# Designing an antibody Fv against TusC

The target is the sulfurtransferase complex subunit TusC from Pontibacterium.

Target sequence: MPDKKKVLIINRRAPYGRSNARDSLDVALTCGVFEMPISILFADDGVFQLIGNHQAGDIGQKNLSANLAALPMYDIDQLFVCTESLNTHGLTFDSLEHSATQLDQTAIQQLIQDHDVVLTF

Starting Fv and first template, numbered sequentially along each chain: VH: EVQLVESGGGLVKPGGSLRLSCAASGFDISLFIIHWVRQAPGKGLEWVSSIWEILDRIYYADSVKGRFTISRDNSGNSLFLQMNSLRVEDTAVYYCARLPVRRRSGDDRTYLVNWGQGTLVTVSS VL: QSVLTQTPSASGTPGQRVTISCSGSRSIIGDNYMYWFQQFPGAAPQLLIYRDNNRLSGVPARFSGSKSDTSASLAISGLRSEDEAHYYCAARVGSGLAEVFGGGTKVTVL

Structure prediction before any mutation:
């Protein structure tokens, strides 16, 4: 039986206002259903996807935070966050609503090298 | 305890309509792909429809497309299957099911799969 | 109507090995994970094998799955009377929302 390719998703955009976070979630959940090995890295403005939802963000919008919480139910639990991106935005690791592993730039480079397919959103 | 319970089956004449319900307990139905699968008396399993609420995806088998509509119960943890223009060949036990989804919880991996007991729909003159 | 074809019946005596086959295209069988369900009379189907050859927790070791590009098989070694049931192969296809079931195989224990 052929091995499935390993997929890395890099989320670089903030939630809401554009479809990037939703499109990324679509790909992630679809990969989970087909049991493709998948990891998700949050970097740049994408780190805001890991912060709790805001009252203004609930108006007419999908609840991204609840949907990200569903990822382990699809065997998607390899979530990573860029330490530099957190620092740049003045965010602390403890402020994140979701379990993730912090990575520095060297670890991020290794993460990218360890995957067969890399998709950026 | 995880359960799926179908209801709403019964006897209906050809051309009629019937609404089936699928009630979930022990899990949030909106987070999973839920399927309707039917089995005609003495026959095999036939996939009918699926809903994946997280992604707003709904798919139907060609044999029911345009006649059946799956929808979410806004007031509860349940789904509906609206069946219109019913035909004799729609006679079956209808199951709702959460079909295999691999889940990780800590170091353990399990497959989530649940079937209801089914509800009988009979389409007869 | 089924894109997965199973022979309708199989039989054996207690202790024998029975093999159930499921045939289809490479795009259905070779490219997707196969599942096997067991269904006793009057009951809902139950998952037996997932991911081609993995037993669900609690499934006896005498059940095993295998596949090639166009065929999947379920073997029951050491057949027992309680194994008398219908067995269905299945695959998740398309966008991941469609399920395809084989026509089913009735296993009879003689």
């Amino acid at each position: 039986m052929p091995d499935k390719k390993k997929v890395l998703i890099i989320n670089r955009r903030a939630p809401y206002g554009r479809s990037n976070a939703r499109d990324s979630l679509d790909v992630a959940l679809t990969c989970g259903v087909f049991e493709m090995p998948i990891s998700i890295l949050f970097a740049d403005d994408g780190v805001f996807q890991l912060i709790g939802n805001h009252q203004a963000g609930d108006i007419g919008q999908k609840n991204l935070s609840a949907n990200l919480a569903a990822l382990p139910m699809y065997d998607i639990d390899q979530l990573f966050v860029c330490t530099e991106s957190l620092n740049t935005h003045g965010l602390t690791f403890d402020s994140l609503e979701h379990s993730a592993t912090q990575l520095d730039q060297t670890a991020i480079q290794q993460l990218i090298q360890d995957h067969d397919v890399v998709l950026t959103f | 305890e995880v359960q799926l319970v179908e209801s709403g089956g019964g006897l209906v004449k050809p051309g009629g309509s019937l609404r089936l319900s699928c009630a979930a307990s022990g899990f949030d139905i909106s987070l999973f792909i839920i399927h309707w699968v039917r089995q005609a008396p003495g026959k095999g399993l036939e996939w009918v429809s699926s809903i994946w609420e997280i992604l707003d995806r709904i798919y139907y088998a060609d044999s029911v497309k345009g006649r059946f509509t799956i929808s979410r119960d806004n007031s509860g943890n349940s789904l509906f299957l609206q069946m219109n223009s019913l035909r004799v060949e729609d006679t079956a036990v209808y199951y709702c099911a959460r079909l295999p989804v691999r889940r990780r919880s800590g170091d353990d991996r399990t497959y989530l799969v649940n079937w209801g007991q089914g509800t009988l729909v009979t389409v007869s003159s | 109507q089924s894109v997965l074809t199973q022979t309708p019946s199989a039989s054996g005596t207690p202790g024998q090995r029975v093999t159930i086959s499921c045939s289809g295209s490479r795009s259905i069988i070779g490219d997707n994970y196969m599942y096997w369900f067991q269904q006793f009379p009057g009951a809902a189907p139950q998952l037996l094998i997932y991911r081609d050859n993995n037993r669900l927790s609690g499934v006896p070791a005498r059940f095993s799955g295998s596949k090639s590009d166009t065929s999947a098989s379920l073997a029951i070694s050491g057949l027992r009377s309680e194994d008398e049931a219908h067995y269905y192969c299945a695959a998740r296809v398309g966008s991941g929302l469609a399920e395809v079931f084989g026509g089913g195989t009735k296993v009879t224990v003689l």

All structures and effects on binding described here are computed predictions, not measurements.

## Trial 1

The heavy chain takes leucine in place of Ile33, lysine in place of Arg102 and valine in place of Arg104. Predicted affinity is much lower, and no reliable pose emerges. In the template, the arginines form salt bridges with target Glu35, Asp75 and Asp77, so disturbing this charge pairing is a plausible cause.

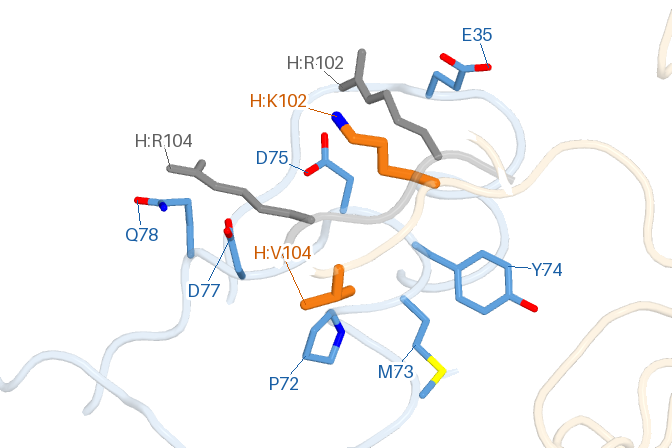
Heavy-chain Lys102 and Val104 (orange) replace arginines (gray) near target Glu35, Asp75 and Asp77 (blue). Each close-up shows one of several predicted models, with close polar atoms joined by dashes; some don't hold up in repeat predictions, and the text doesn't count them.

## Trial 2

With serine in place of heavy-chain Asp56, leucine in place of heavy-chain Arg104 and tyrosine in place of light-chain Asp52, predicted affinity is essentially unchanged, and the template stays. Ser56 gives up salt bridges to target Arg22 and Lys62, while Leu104 only rests against target Asp77. Tyr52, like the aspartate, grazes target Met1. The lost bridges may be dispensable.

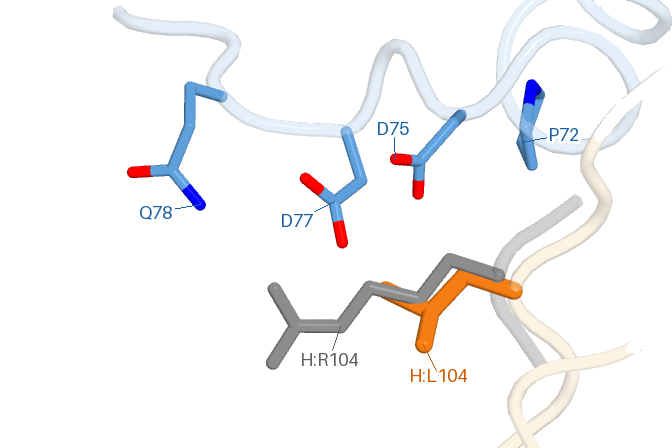
Leucine in place of heavy-chain Arg104, with target Asp75 and Asp77.

## Trial 3

Glutamine in place of light-chain Tyr33 and lysine in place of light-chain Arg51 lower predicted affinity. Lysine preserves the salt bridge to target Glu35. The likelier cost is glutamine's failure to reproduce the ring's packing against target Met1, Lys4 and Glu35.

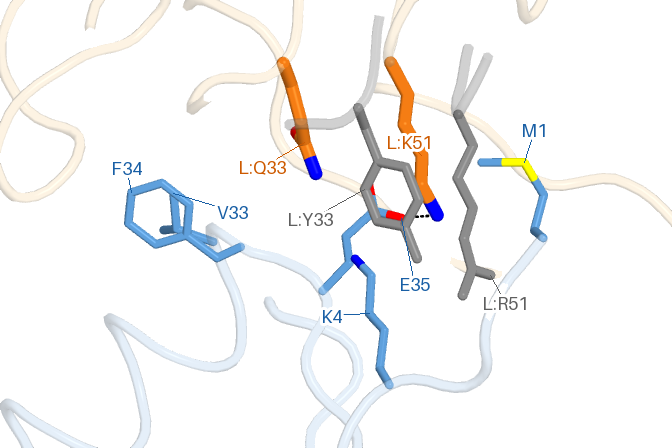
Light-chain Gln33 and Lys51 replace tyrosine and arginine near target Lys4 and Glu35.

## Trial 4

The heavy chain receives leucine in place of Phe32 and lysine in place of Arg57. Predicted affinity is higher, and this becomes the template. Leu32 reaches target Tyr74 as well as Met73, Lys57 keeps the salt bridge to target Asp26, and heavy-chain Trp52 gains contact with target Thr30. Better nonpolar packing may explain the gain.

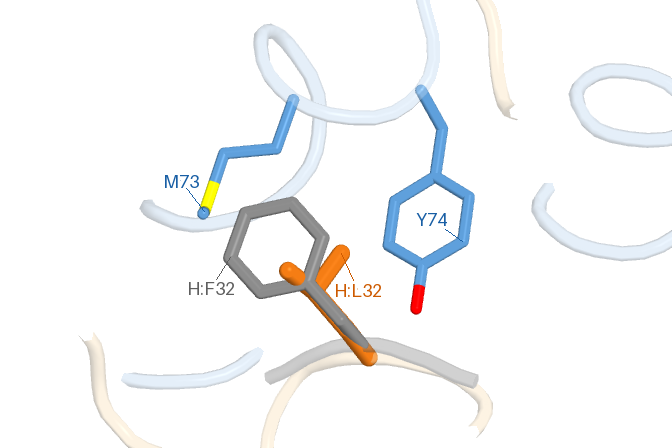
Leucine in place of heavy-chain Phe32, with target Met73 and Tyr74.

## Trial 5

Leucine in place of Arg92 and isoleucine in place of Gly94, both light-chain edits, give lower predicted affinity. Ile94 settles against target Phe34, but Leu92 only brushes the target's Val33 and Phe34, where arginine packs. Heavy-chain Arg102 also loses its backbone hydrogen bond to target Asp75.

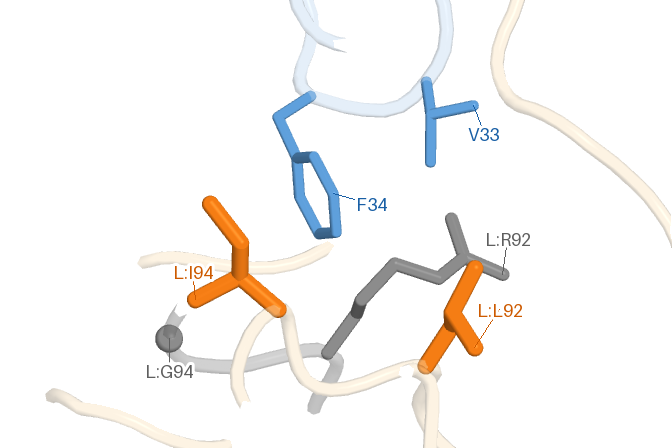
Light-chain Leu92 and Ile94 replace arginine and glycine near target Val33 and Phe34.

## Trial 6

This trial puts threonine in place of heavy-chain Leu32, alanine in place of heavy-chain Arg109 and isoleucine in place of light-chain Tyr33. Predicted affinity is higher, and all three enter the template. Thr32 still contacts target Met73 and Tyr74, while Ala109 gives up a salt bridge to target Asp75. Ile33 trades target Met1 and Lys4 for Phe34, a hydrophobic match that may help, though no edit is tested alone.

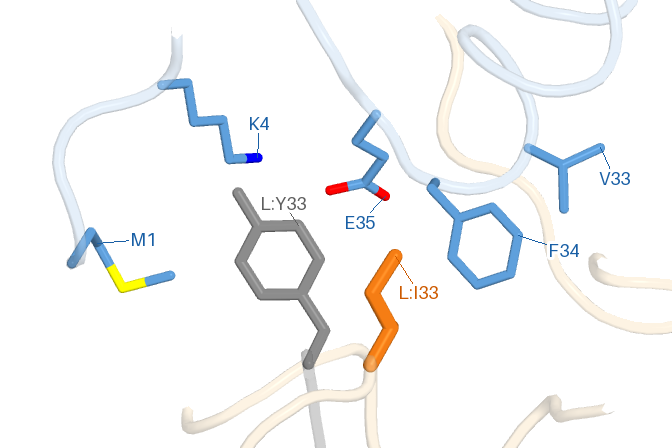
Isoleucine in place of light-chain Tyr33, with target Phe34 and Glu35.

## Trial 7

Isoleucine in place of heavy-chain Thr32, aspartate in place of heavy-chain Ile33 and tyrosine in place of light-chain Asp52 yield higher predicted affinity and a new template. Ile32 maintains the packing against target Met73 and Tyr74. Asp33 keeps a backbone hydrogen bond to that tyrosine and adds one through its side chain, a good acceptor. Tyr52 now lies against target Met1, and heavy-chain Arg102 gains a salt bridge to target Asp75. These gains may share the credit.

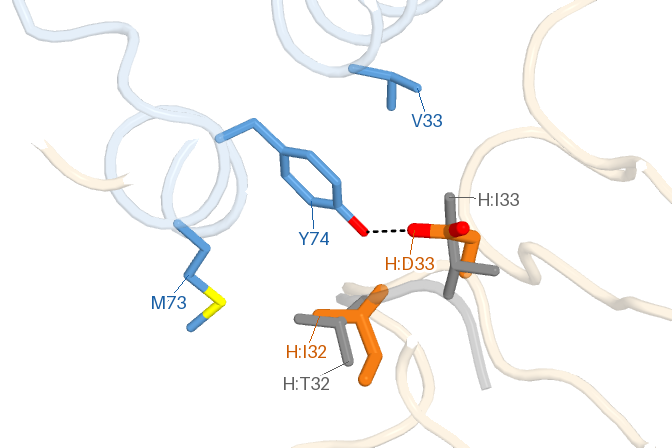
Heavy-chain Ile32 and Asp33 replace threonine and isoleucine near target Met73 and Tyr74.

## Trial 8

With isoleucine in place of heavy-chain Trp52 and arginine in place of heavy-chain Lys57, predicted affinity is much lower. The complex cannot be modelled with confidence. Arg57 pairs with target Asp26 in the starting design, so suspicion falls on losing the broad indole that spans target Leu29, Val33 and Tyr74.

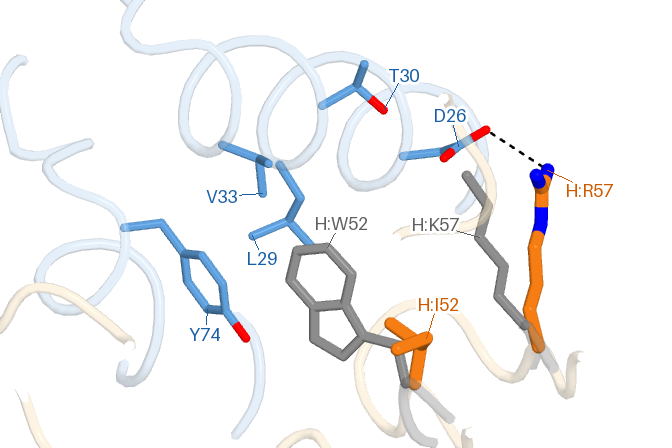
Heavy-chain Ile52 and Arg57 replace tryptophan and lysine near target Asp26, Leu29 and Tyr74.

## Trial 9

The edits are valine in place of heavy-chain Leu55, alanine in place of light-chain Arg92 and methionine in place of light-chain Gly96. Predicted affinity is far lower. The shorter Val55 loses target Leu25 and the backbone hydrogen bond to target Arg22. Ala92 leaves target Val33, and Met96 finds no lasting partner. Thinner coverage of this target helix probably contributes.

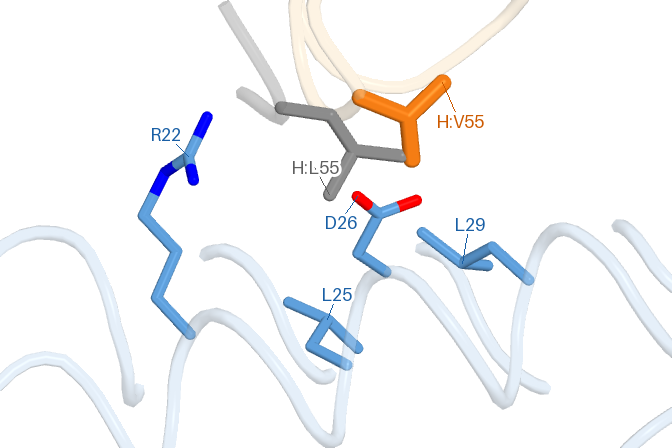
Valine in place of heavy-chain Leu55, with target Arg22, Leu25 and Leu29.

## Trial 10

Isoleucine in place of heavy-chain Asp33, phenylalanine in place of light-chain Arg92 and threonine in place of light-chain Gly96 lower predicted affinity. Phe92 adds packing against target Phe34, while Thr96 makes no stable contact. Ile33 loses aspartate's hydrogen bonds to target Tyr74, which may outweigh the added packing.

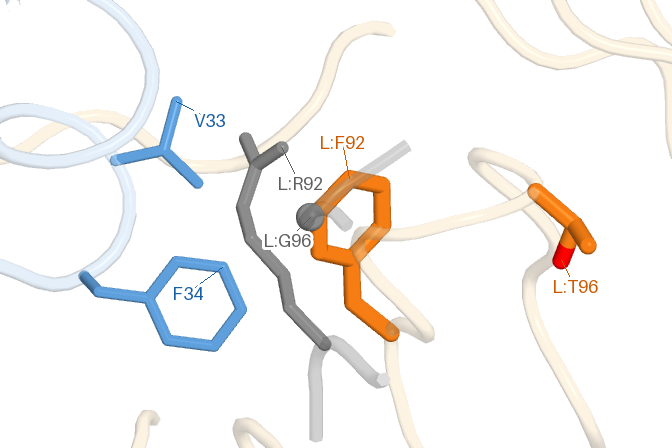
Light-chain Phe92 and Thr96 replace arginine and glycine near target Val33 and Phe34.

## Trial 11

Glutamine goes in place of heavy-chain Phe27, asparagine in place of heavy-chain Arg102 and tyrosine in place of light-chain Ile33. Predicted affinity is much lower, with no dependable pose to inspect. In the template, Phe27 and Ile33 contact target Met73 and Phe34 respectively. Neutral asparagine cannot supply Arg102's salt bridges to target Glu35 and Asp75, a likely part of the loss.

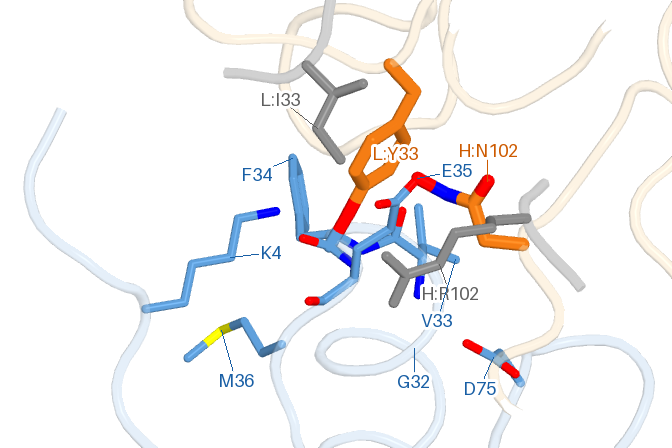
Heavy-chain Asn102 and light-chain Tyr33 replace arginine and isoleucine near target Glu35 and Asp75.

## Trial 12

The heavy chain takes valine in place of Leu31, tryptophan in place of Ile32 and tyrosine in place of Asp56, and predicted affinity is lower. Val31 gains a backbone hydrogen bond to target Tyr74 but loses leucine's packing across target Asn67, Ala69, Ala70 and Met73. Trp32 reaches no new partners, and Tyr56 turns a salt bridge with target Arg22 into packing. Heavy-chain Asp33 also loses its bonds to target Tyr74.

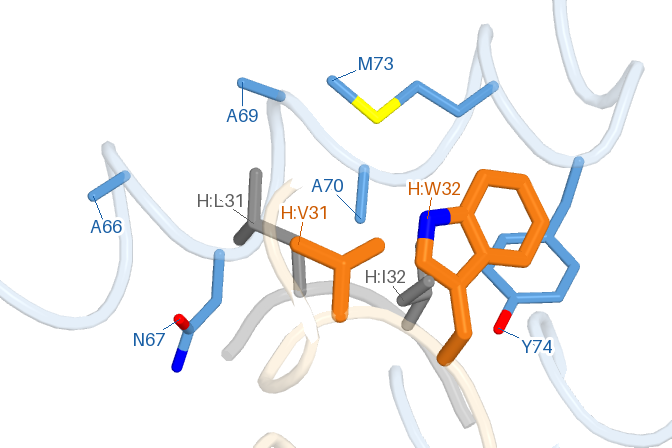
Heavy-chain Val31 and Trp32 replace leucine and isoleucine near target Ala70, Met73 and Tyr74.

## Trial 13

Glutamate in place of heavy-chain Leu31, arginine in place of heavy-chain Lys57 and tyrosine in place of light-chain Ile33 give far lower predicted affinity. Arg57 still pairs with target Asp26, but Tyr33 loses target Phe34 and Glu31 scarcely reaches target Met73. The pose shifts, and heavy-chain Ile32 and Asp33 lose their hold on target Tyr74. A charge probably suits Leu31's largely nonpolar patch poorly.

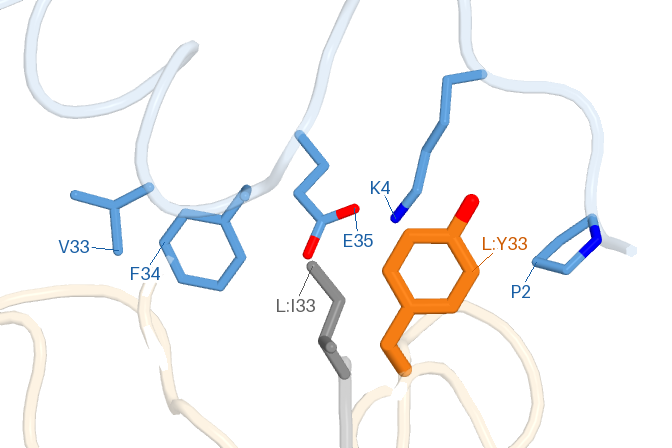
Tyrosine in place of light-chain Ile33, with target Pro2, Lys4 and Glu35.

## Trial 14

With isoleucine in place of heavy-chain Phe27, alanine in place of heavy-chain Arg102 and glutamine in place of light-chain Arg92, predicted affinity is much lower. Ile27 loses target Met73, and Gln92 loses target Val33. Ala102 still touches target Glu35 but has no charge to pair with it or with target Asp75. Each loss could contribute.

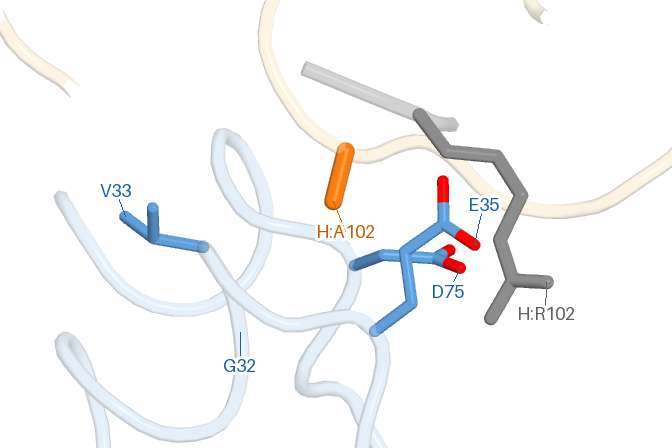
Alanine in place of heavy-chain Arg102, with target Glu35 and Asp75.

## Trial 15

The heavy-chain edits are arginine in place of Leu55, serine in place of Arg104 and histidine in place of Tyr111. Predicted affinity is far lower, and the pose is uncertain. Arginine may fit badly where leucine meets target Leu25 and Leu29, close to the target's positive Arg22. The other edits alter partners of target Asp75 and Glu35.

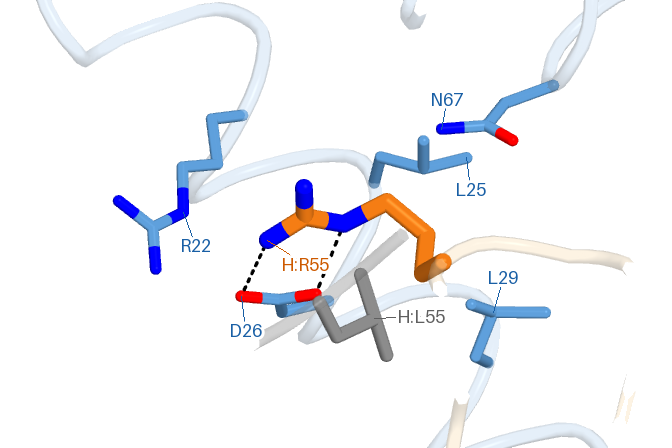
Arginine in place of heavy-chain Leu55, with target Arg22, Leu25 and Leu29.

## Trial 16

Glycine in place of heavy-chain Arg102 and leucine in place of light-chain Gly96 lower predicted affinity. The salt bridges from position 102 to target Glu35 and Asp75 vanish, and Leu96 finds no consistent contact. Heavy-chain Arg103 picks up a bridge to target Asp75, apparently too little to compensate.

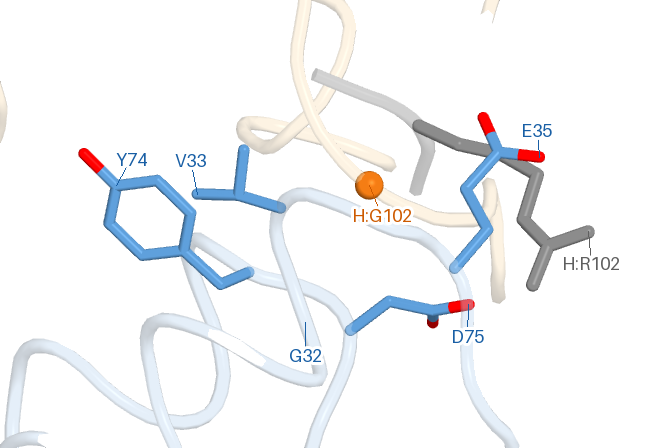
Glycine in place of heavy-chain Arg102, with target Glu35 and Asp75.

## What the predictions favor

The best design comes from trial 7, with much higher predicted affinity than the start. It carries heavy-chain Ile32, Asp33, Lys57 and Ala109, and light-chain Ile33 and Tyr52.

Final sequence: VH: EVQLVESGGGLVKPGGSLRLSCAASGFDISLIDIHWVRQAPGKGLEWVSSIWEILDKIYYADSVKGRFTISRDNSGNSLFLQMNSLRVEDTAVYYCARLPVRRRSGDDATYLVNWGQGTLVTVSS VL: QSVLTQTPSASGTPGQRVTISCSGSRSIIGDNIMYWFQQFPGAAPQLLIYRYNNRLSGVPARFSGSKSDTSASLAISGLRSEDEAHYYCAARVGSGLAEVFGGGTKVTVL

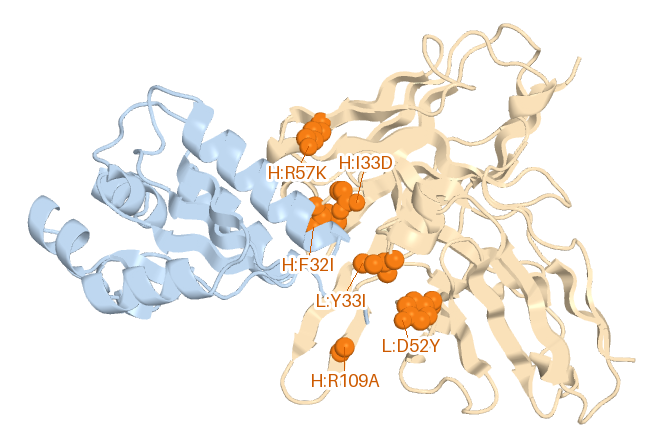
The final complex, with the target pale blue, the binder pale orange and side chains changed from the start as orange spheres.

Because every trial combines edits, single-position preferences are inferences. The predictions favor nonpolar cover for the target's helices: heavy-chain Trp52 and Leu55 around target Leu29, and heavy-chain Phe27, Leu31 and a medium-sized residue at 32 around target Met73. Heavy-chain Asp33 adds a hydrogen-bond acceptor for target Tyr74.

The target's acidic residues favor positive partners: heavy-chain Arg102 above all, with light-chain Arg51 beside target Glu35 and heavy-chain Lys57 beside target Asp26. Light-chain Ile33, Tyr52 and the long Arg92 complete the packing against target Phe34, Met1 and Val33 respectively. Heavy-chain Asp56, Arg104 and Arg109 appear more replaceable.

The predictions disfavor shortening or charging heavy-chain Leu31 and Leu55, removing the rings of heavy-chain Phe27 and Trp52, and replacing heavy-chain Arg102 or light-chain Arg92. Enlarging light-chain Gly96 gains no stable contact.